Engineer: The target is Spore-associated protein A from Nocardia, possibly just one domain of it.

Target sequence: MRTALLAAAAVATALTATATAPAADAAPVHQDGVVCFVHAIEPYKATAASIGAISFGFTIHCTGRPSWRTVTTKLWRFDLHDGRYYVHSERDDTSTEPDLETLYSASCTDAGILYQFHTEVVVNGFHGNWDHHSDNSDVVPLLC

Starting binder sequence: DEAERERRALIRRLERQLRIAERKYRKFDAEERRARRSGRNNPRERRELRWLKRMARKMIRFARRLLRELRAA

Analyst: The structures and every effect on binding discussed here are inferred by computation, not observed in an experiment.

Engineer: What happens with M55->F, in the binder's second helix?

Analyst: It is expected to hurt. Methionine lies against the target's Q116 and V139, and its backbone hydrogen-bonds to Q116. With phenylalanine, the binder has no reliable placement, so the new contacts are unknown. A rigid ring may fit poorly where a flexible chain can adapt.

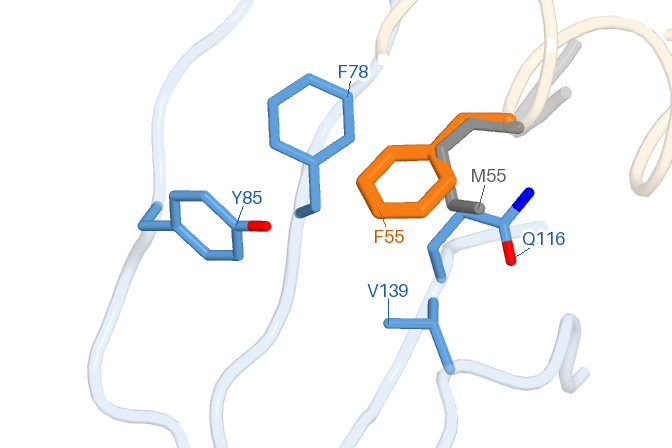
M55->F near target F78, Y85, Q116 and V139, with the old side chain gray, the new one orange and target residues blue. Only one of the repeated predictions is pictured each time, with dashes for its possible hydrogen bonds; a bond that most other predictions lack is treated as absent in the text.

Engineer: And M55->Q at the same position?

Analyst: This is also expected to hurt. Glutamine keeps the backbone bond and makes a side-chain hydrogen bond to target Q116, but gives up methionine's packing against Q116 and V139. Binder M59 loses target Y115 too. Nonpolar contact seems to matter more here than the added bond.

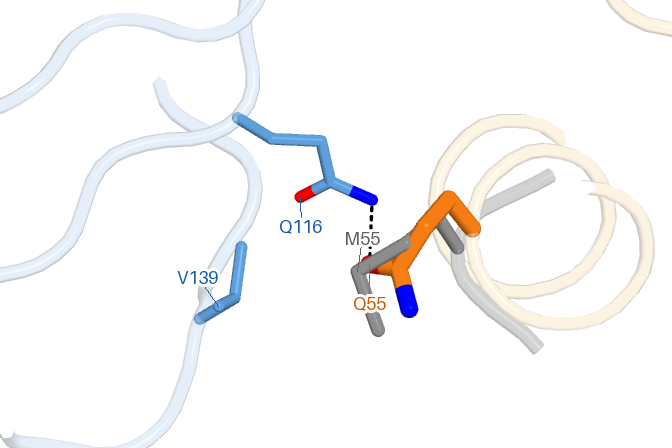
M55->Q beside target Q116 and V139.

Engineer: What about F28->W/L66->F, one substitution in each helix?

Analyst: The pair is expected to hurt. In the baseline, binder F28 rests on target L80, while binder L66 meets target A48, A49 and L143. Both side chains grow, and the modelled binding position becomes uncertain. This design alone cannot show which is responsible.

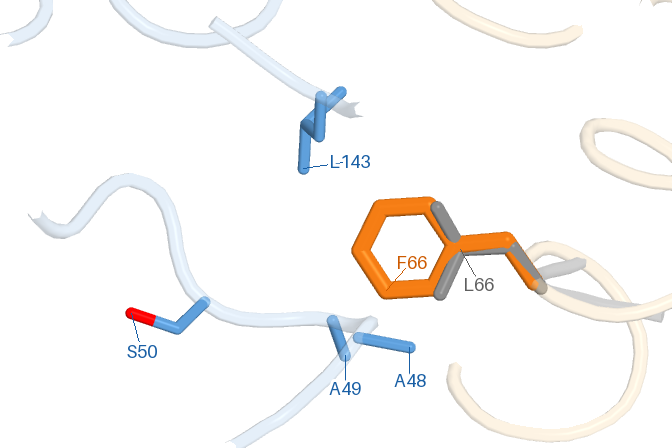
L66->F laid onto the earlier design's pose, with target A48, A49, S50 and L143.

Engineer: How does A56->L/A63->F fare in the second helix?

Analyst: It is expected to hurt a great deal. These binder alanines only graze the target, A56 at L80 and A63 at L114. No dependable complex emerges with the larger pair. There may be less room than such light contacts suggest, though the two effects cannot be separated.

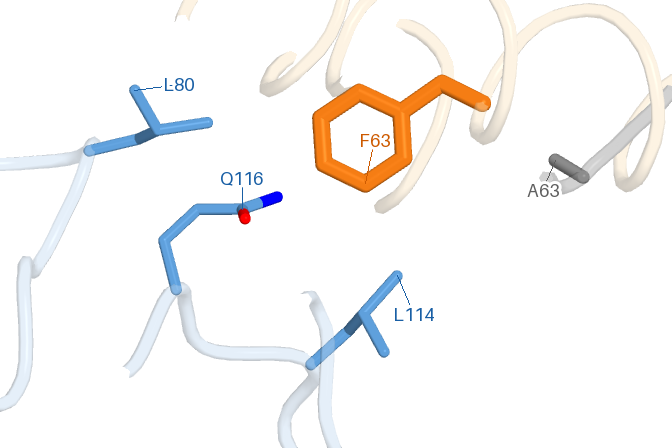
A63->F with target L80, L114 and Q116.

Engineer: What does L66->F do by itself?

Analyst: Alone, it is expected to hurt severely. Leucine's fit against target A48, A49 and L143 gives way to an unresolved placement of the binder. So this substitution is unfavorable without F28->W, perhaps because a broad ring suits that loop and strand less well than a compact, branched chain.

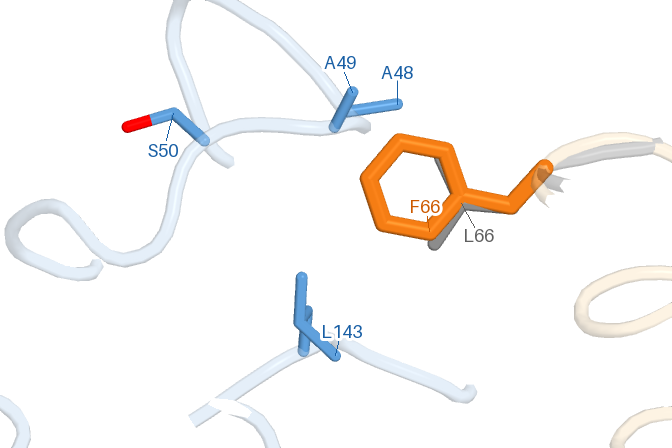
L66->F laid onto the earlier design's pose, beside target A48, A49, S50 and L143.

Engineer: What comes of K58->T, also in the second helix?

Analyst: That one is expected to help, and it becomes the baseline. Lysine hydrogen-bonds to the backbone of target V139, whereas threonine bonds to Q116 on a target strand. In the first helix, binder R13 now lies against target A111 and G112, and binder Q17 against target I113. A short polar side chain, with less flexibility to lose, may let both helices settle better.

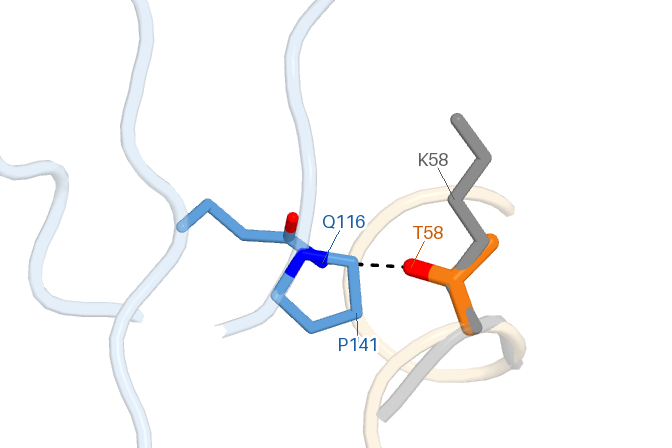
K58->T with target Q116 and P141, the old binder laid onto the new pose.

Engineer: With T58 in place, what about A56->F?

Analyst: It is expected to hurt badly. The ring makes fuller contact with target L80 than alanine does, binder Q17 gains a bond to the target's L114 backbone, and binder T58 reaches target P141. However, binder K24 loses target L80 and its bond to the H81 backbone, and binder R13 leaves target G112. The added bulk seems to push the first helix off the L80 loop.

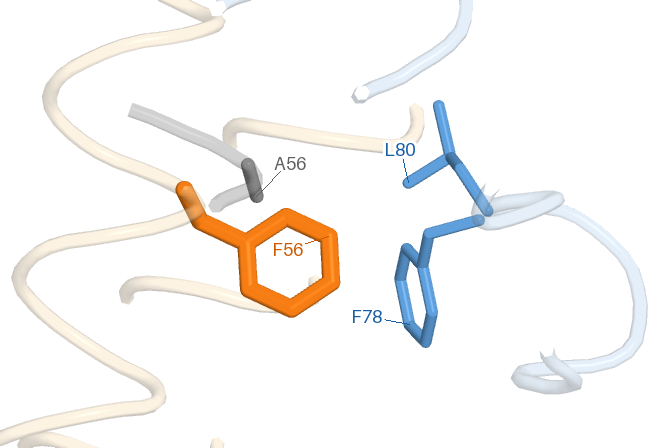
A56->F near target F78 and L80.

Engineer: Does F62->Y, in the second helix, make a difference?

Analyst: It is expected to leave binding about the same, so the baseline stays. Phenylalanine covers target A48, L114, P141 and L142. Tyrosine keeps the last three and hydrogen-bonds to the A48 backbone, while binder Q17 bonds to the target's L114 backbone. The new bonds may only repay the cost of taking polar groups out of water.

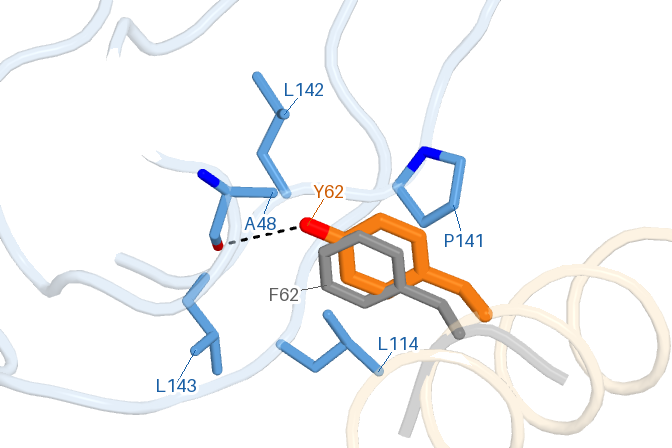
F62->Y among target A48, L114, P141, L142 and L143.

Engineer: How about A56->L without any other substitution?

Analyst: Leucine is expected to hurt, though less than phenylalanine. It too presses against target L80, and binder Q17 again bonds to the target's L114 backbone. But binder F28 loses target L80, K24 its bond to target H81, and R13 its contact with target G112. Both larger residues appear to buy local contact at the first helix's expense.

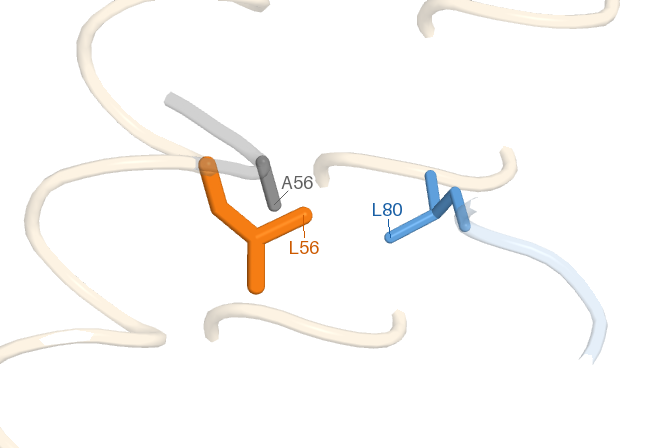
A56->L beside target L80.

Engineer: What is the outlook for R13->F/F62->W?

Analyst: Together they are expected to hurt substantially. Binder R13 lies along target A111 and G112 and bonds to the A111 backbone, which a phenylalanine side chain cannot do. Tryptophan enlarges the ring that faces target A48, L114, P141 and L142. The binder cannot be placed with any assurance, and either substitution could be the cause.

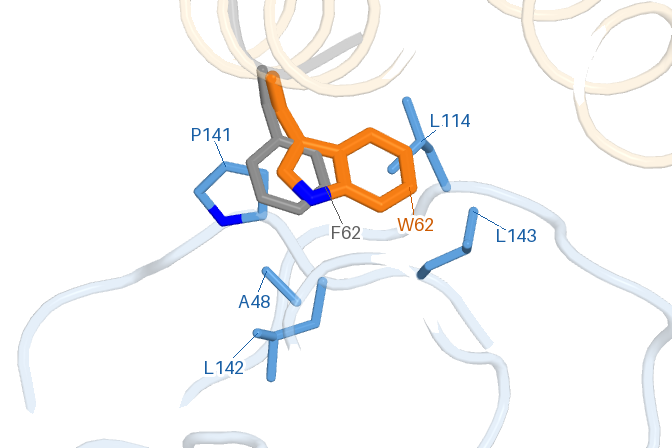
F62->W laid onto the earlier design's pose, with target A48, L114, P141, L142 and L143.

Engineer: And F62->T?

Analyst: Threonine is expected to help, and this design is the new baseline. It keeps target L114 and P141 while letting go of A48 and L142. Meanwhile, binder L10 meets target G112, and binder Q17 hydrogen-bonds to the backbones of target G112 and L114. Removing the ring may let the first helix sit better along that strand, so a residue's own contacts are only part of its effect.

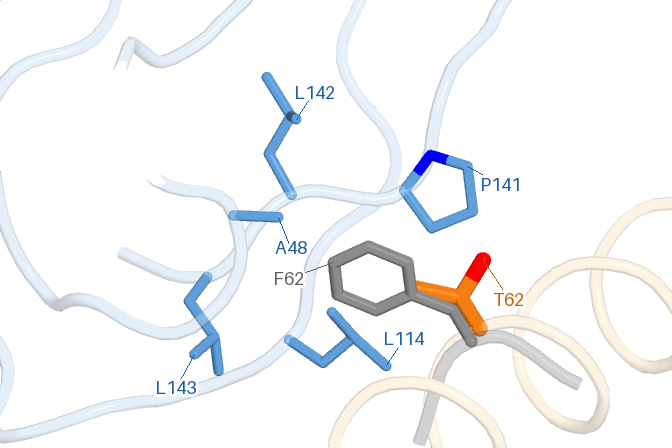
F62->T with target A48, L114, P141, L142 and L143.

Engineer: What happens with I20->L/M59->Y, one in each helix?

Analyst: The pair is expected to make little difference and is not kept. Leucine rests against target H81, which isoleucine only brushes. Tyrosine retains target L80 and L114, trades Y115 for Q116, and bonds to the L114 backbone. Binder A56 gains target L80, but binder K24 and F28 lose their packing there. The gains and losses plausibly cancel.

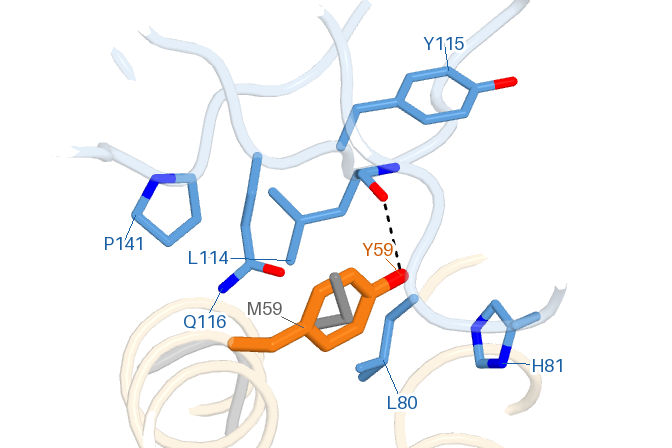
M59->Y among target L80, H81, L114, Y115, Q116 and P141.

Engineer: What about the charge changes in K24->E/L52->R?

Analyst: They are expected to hurt. Glutamate still touches target L80 but loses lysine's contact with H81 and the bond to its backbone, probably because it has no donor for a backbone carbonyl. Arginine only skims target F78, L80 and G83, where leucine sits firmly on F78. Binder F28 also loses target L80, and binder Q17 its bond to target G112. Either substitution could account for the result.

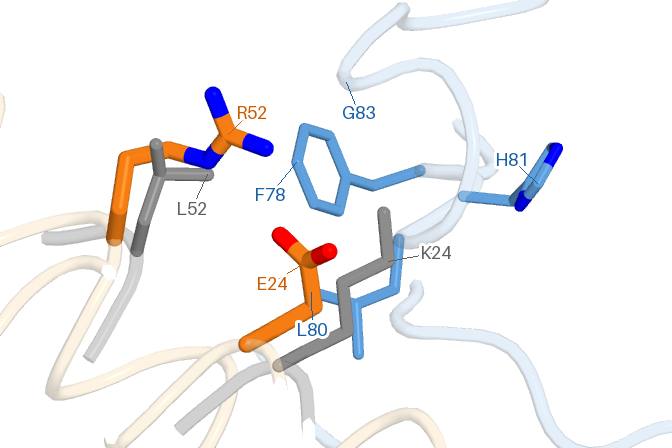
K24->E/L52->R near target F78, L80, H81 and G83.

Engineer: How does M55->F behave now that the baseline has T58 and T62?

Analyst: Here it is expected to hurt greatly. The ring keeps methionine's packing against target F78 and Q116, but loses V139 and the backbone bond to Q116. Binder T58 gains target P141 while dropping its own bond to Q116, and binder F28 leaves target L80. Taken with glutamine's result, this suggests the site needs both flexibility and nonpolar character.

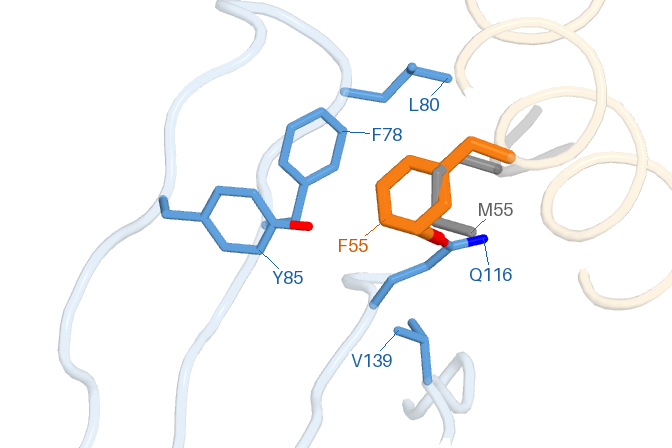
M55->F with target F78, L80, Y85, Q116 and V139.

Engineer: What follows from K24->A/L70->Y?

Analyst: This design is expected to hurt markedly. Alanine removes the long binder side chain that lies over target L80 and H81 and bonds to the H81 backbone. Near the end of the second helix, tyrosine replaces a leucine resting on target A49. The resulting complex is too uncertain to read contacts from, and neither substitution can be singled out.

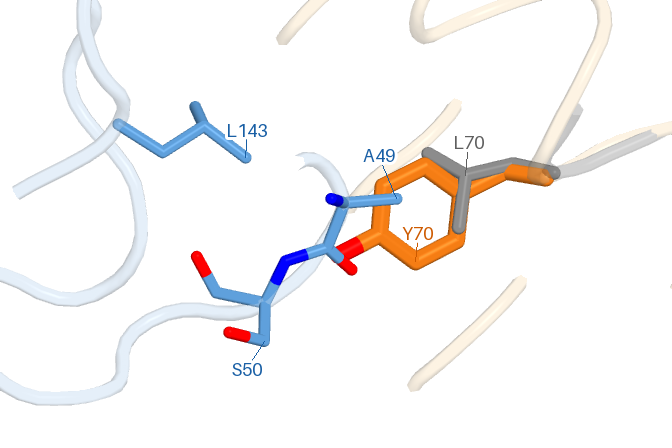
L70->Y laid onto the earlier design's pose, near target A49, S50 and L143.

Engineer: And I20->A/T62->E?

Analyst: The combination is expected to help, so both substitutions enter the baseline. Binder I20 has only a faint contact with target H81, and alanine has no lasting one. Glutamate lies against target L114 and P141, as threonine does, while binder L66 loses target L143. These contacts do not explain the gain. Alanine and glutamate both favor helices more than the residues they replace, which might contribute, but neither can take the credit alone.

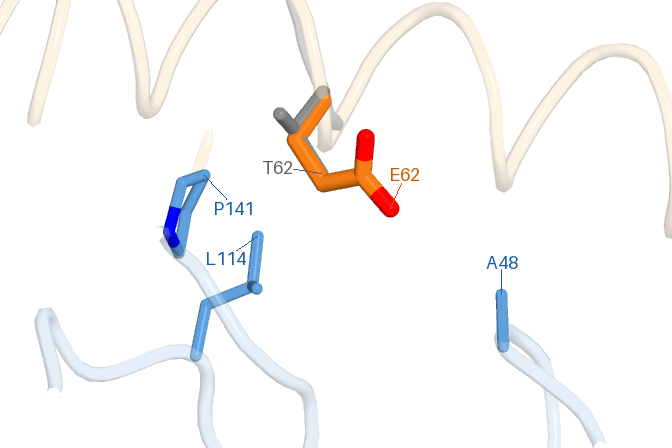
T62->E with target A48, L114 and P141, the old binder laid onto the new pose.

Engineer: What does M59->H/E62->T do to that design?

Analyst: It is expected to hurt. Histidine keeps target L80 and L114 but loses methionine's reach to Y115 and Q116, while threonine has the same partners as glutamate. Binder A56, T58 and L66 gain packing on target L80, Q116 and L143, respectively. However, binder F28, L52 and M55 lose target L80, F78 and V139. A shorter, more polar residue at 59 may fill the center poorly, but the return to threonine could matter too.

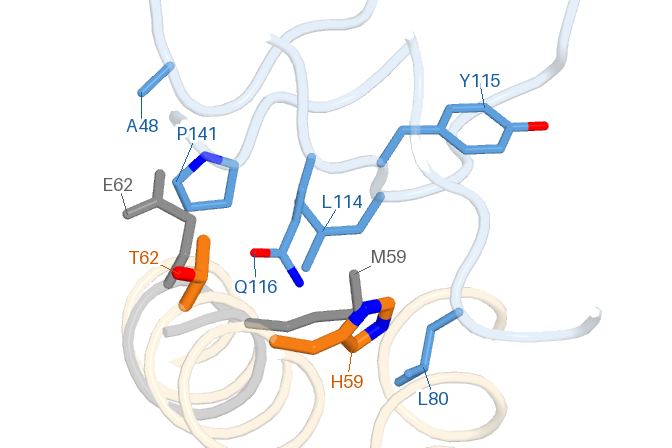
M59->H/E62->T among target A48, L80, L114, Y115, Q116 and P141.

Engineer: How does L66->F fare alongside A20, T58 and E62?

Analyst: Once more, it is expected to hurt heavily. The ring keeps target A48 and trades A49 for L114 and L143. Binder Q17 gains packing on target L114 but loses its bond to G112. Farther away, binder A56 gains target L80, while binder F28 and L52 lose target L80 and F78. The ring seems to shift the whole binder, loosening the far end of the interface.

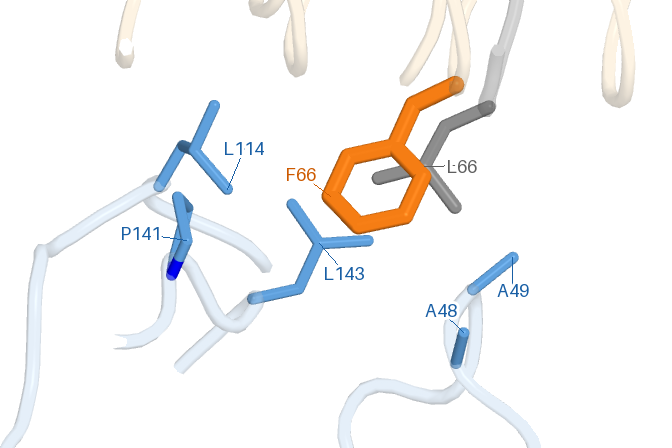
L66->F with target A48, A49, L114, P141 and L143.

Engineer: Which design comes out best overall?

Analyst: The one carrying I20->A/K58->T/F62->E relative to the start. It is predicted to bind far better than the starting design, and its modelled interface is well defined.

Final binder sequence: DEAERERRALIRRLERQLRAAERKYRKFDAEERRARRSGRNNPRERRELRWLKRMARTMIREARRLLRELRAA

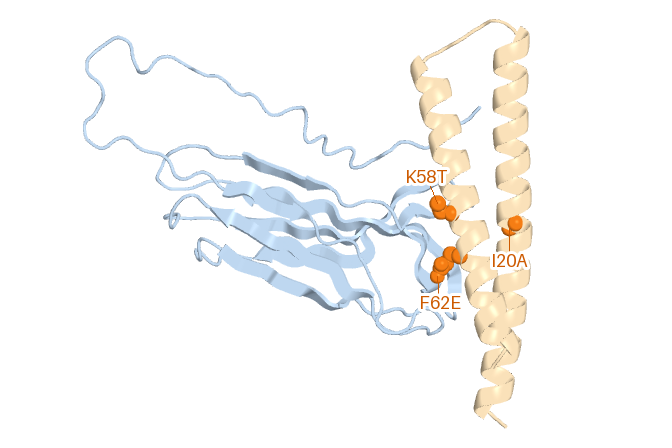
The whole final complex, with the target pale blue, the binder pale orange and side chains that differ from the start as orange spheres.

Engineer: So what does this target want from a binder?

Analyst: The predictions favor flexible, nonpolar side chains at the center of the second helix. Binder M55 spans target F78, Q116 and V139, and binder M59 spans target L80 and L114 through Q116. Next to them, a short hydrogen-bonding residue, binder T58, suits target Q116. At binder position 62, over target L114 and P141, threonine is preferred to phenylalanine, and glutamate does well when paired with A20.

Nonpolar residues flank this center. Binder W51 and L52 cover target F78, with W51 also reaching Y85, and binder L66 and L70 meet the target's A48–A49 loop. In the first helix, R13 and Q17 bond to the target backbone between A111 and L114, K24 bonds to the target's H81 backbone, and F28 rests on target L80. Binder L10 covers target G112 and L143. Most of these flanking roles rest on modelled contacts or paired substitutions, so they are less certain.

The predictions argue against phenylalanine at binder positions 55, 56 and 66, glutamine at 55, and leucine in place of the small A56. Extra bulk or an added hydrogen bond is a poor trade when it costs the binder its hold on the target's L80–H81 loop or its packing around Q116.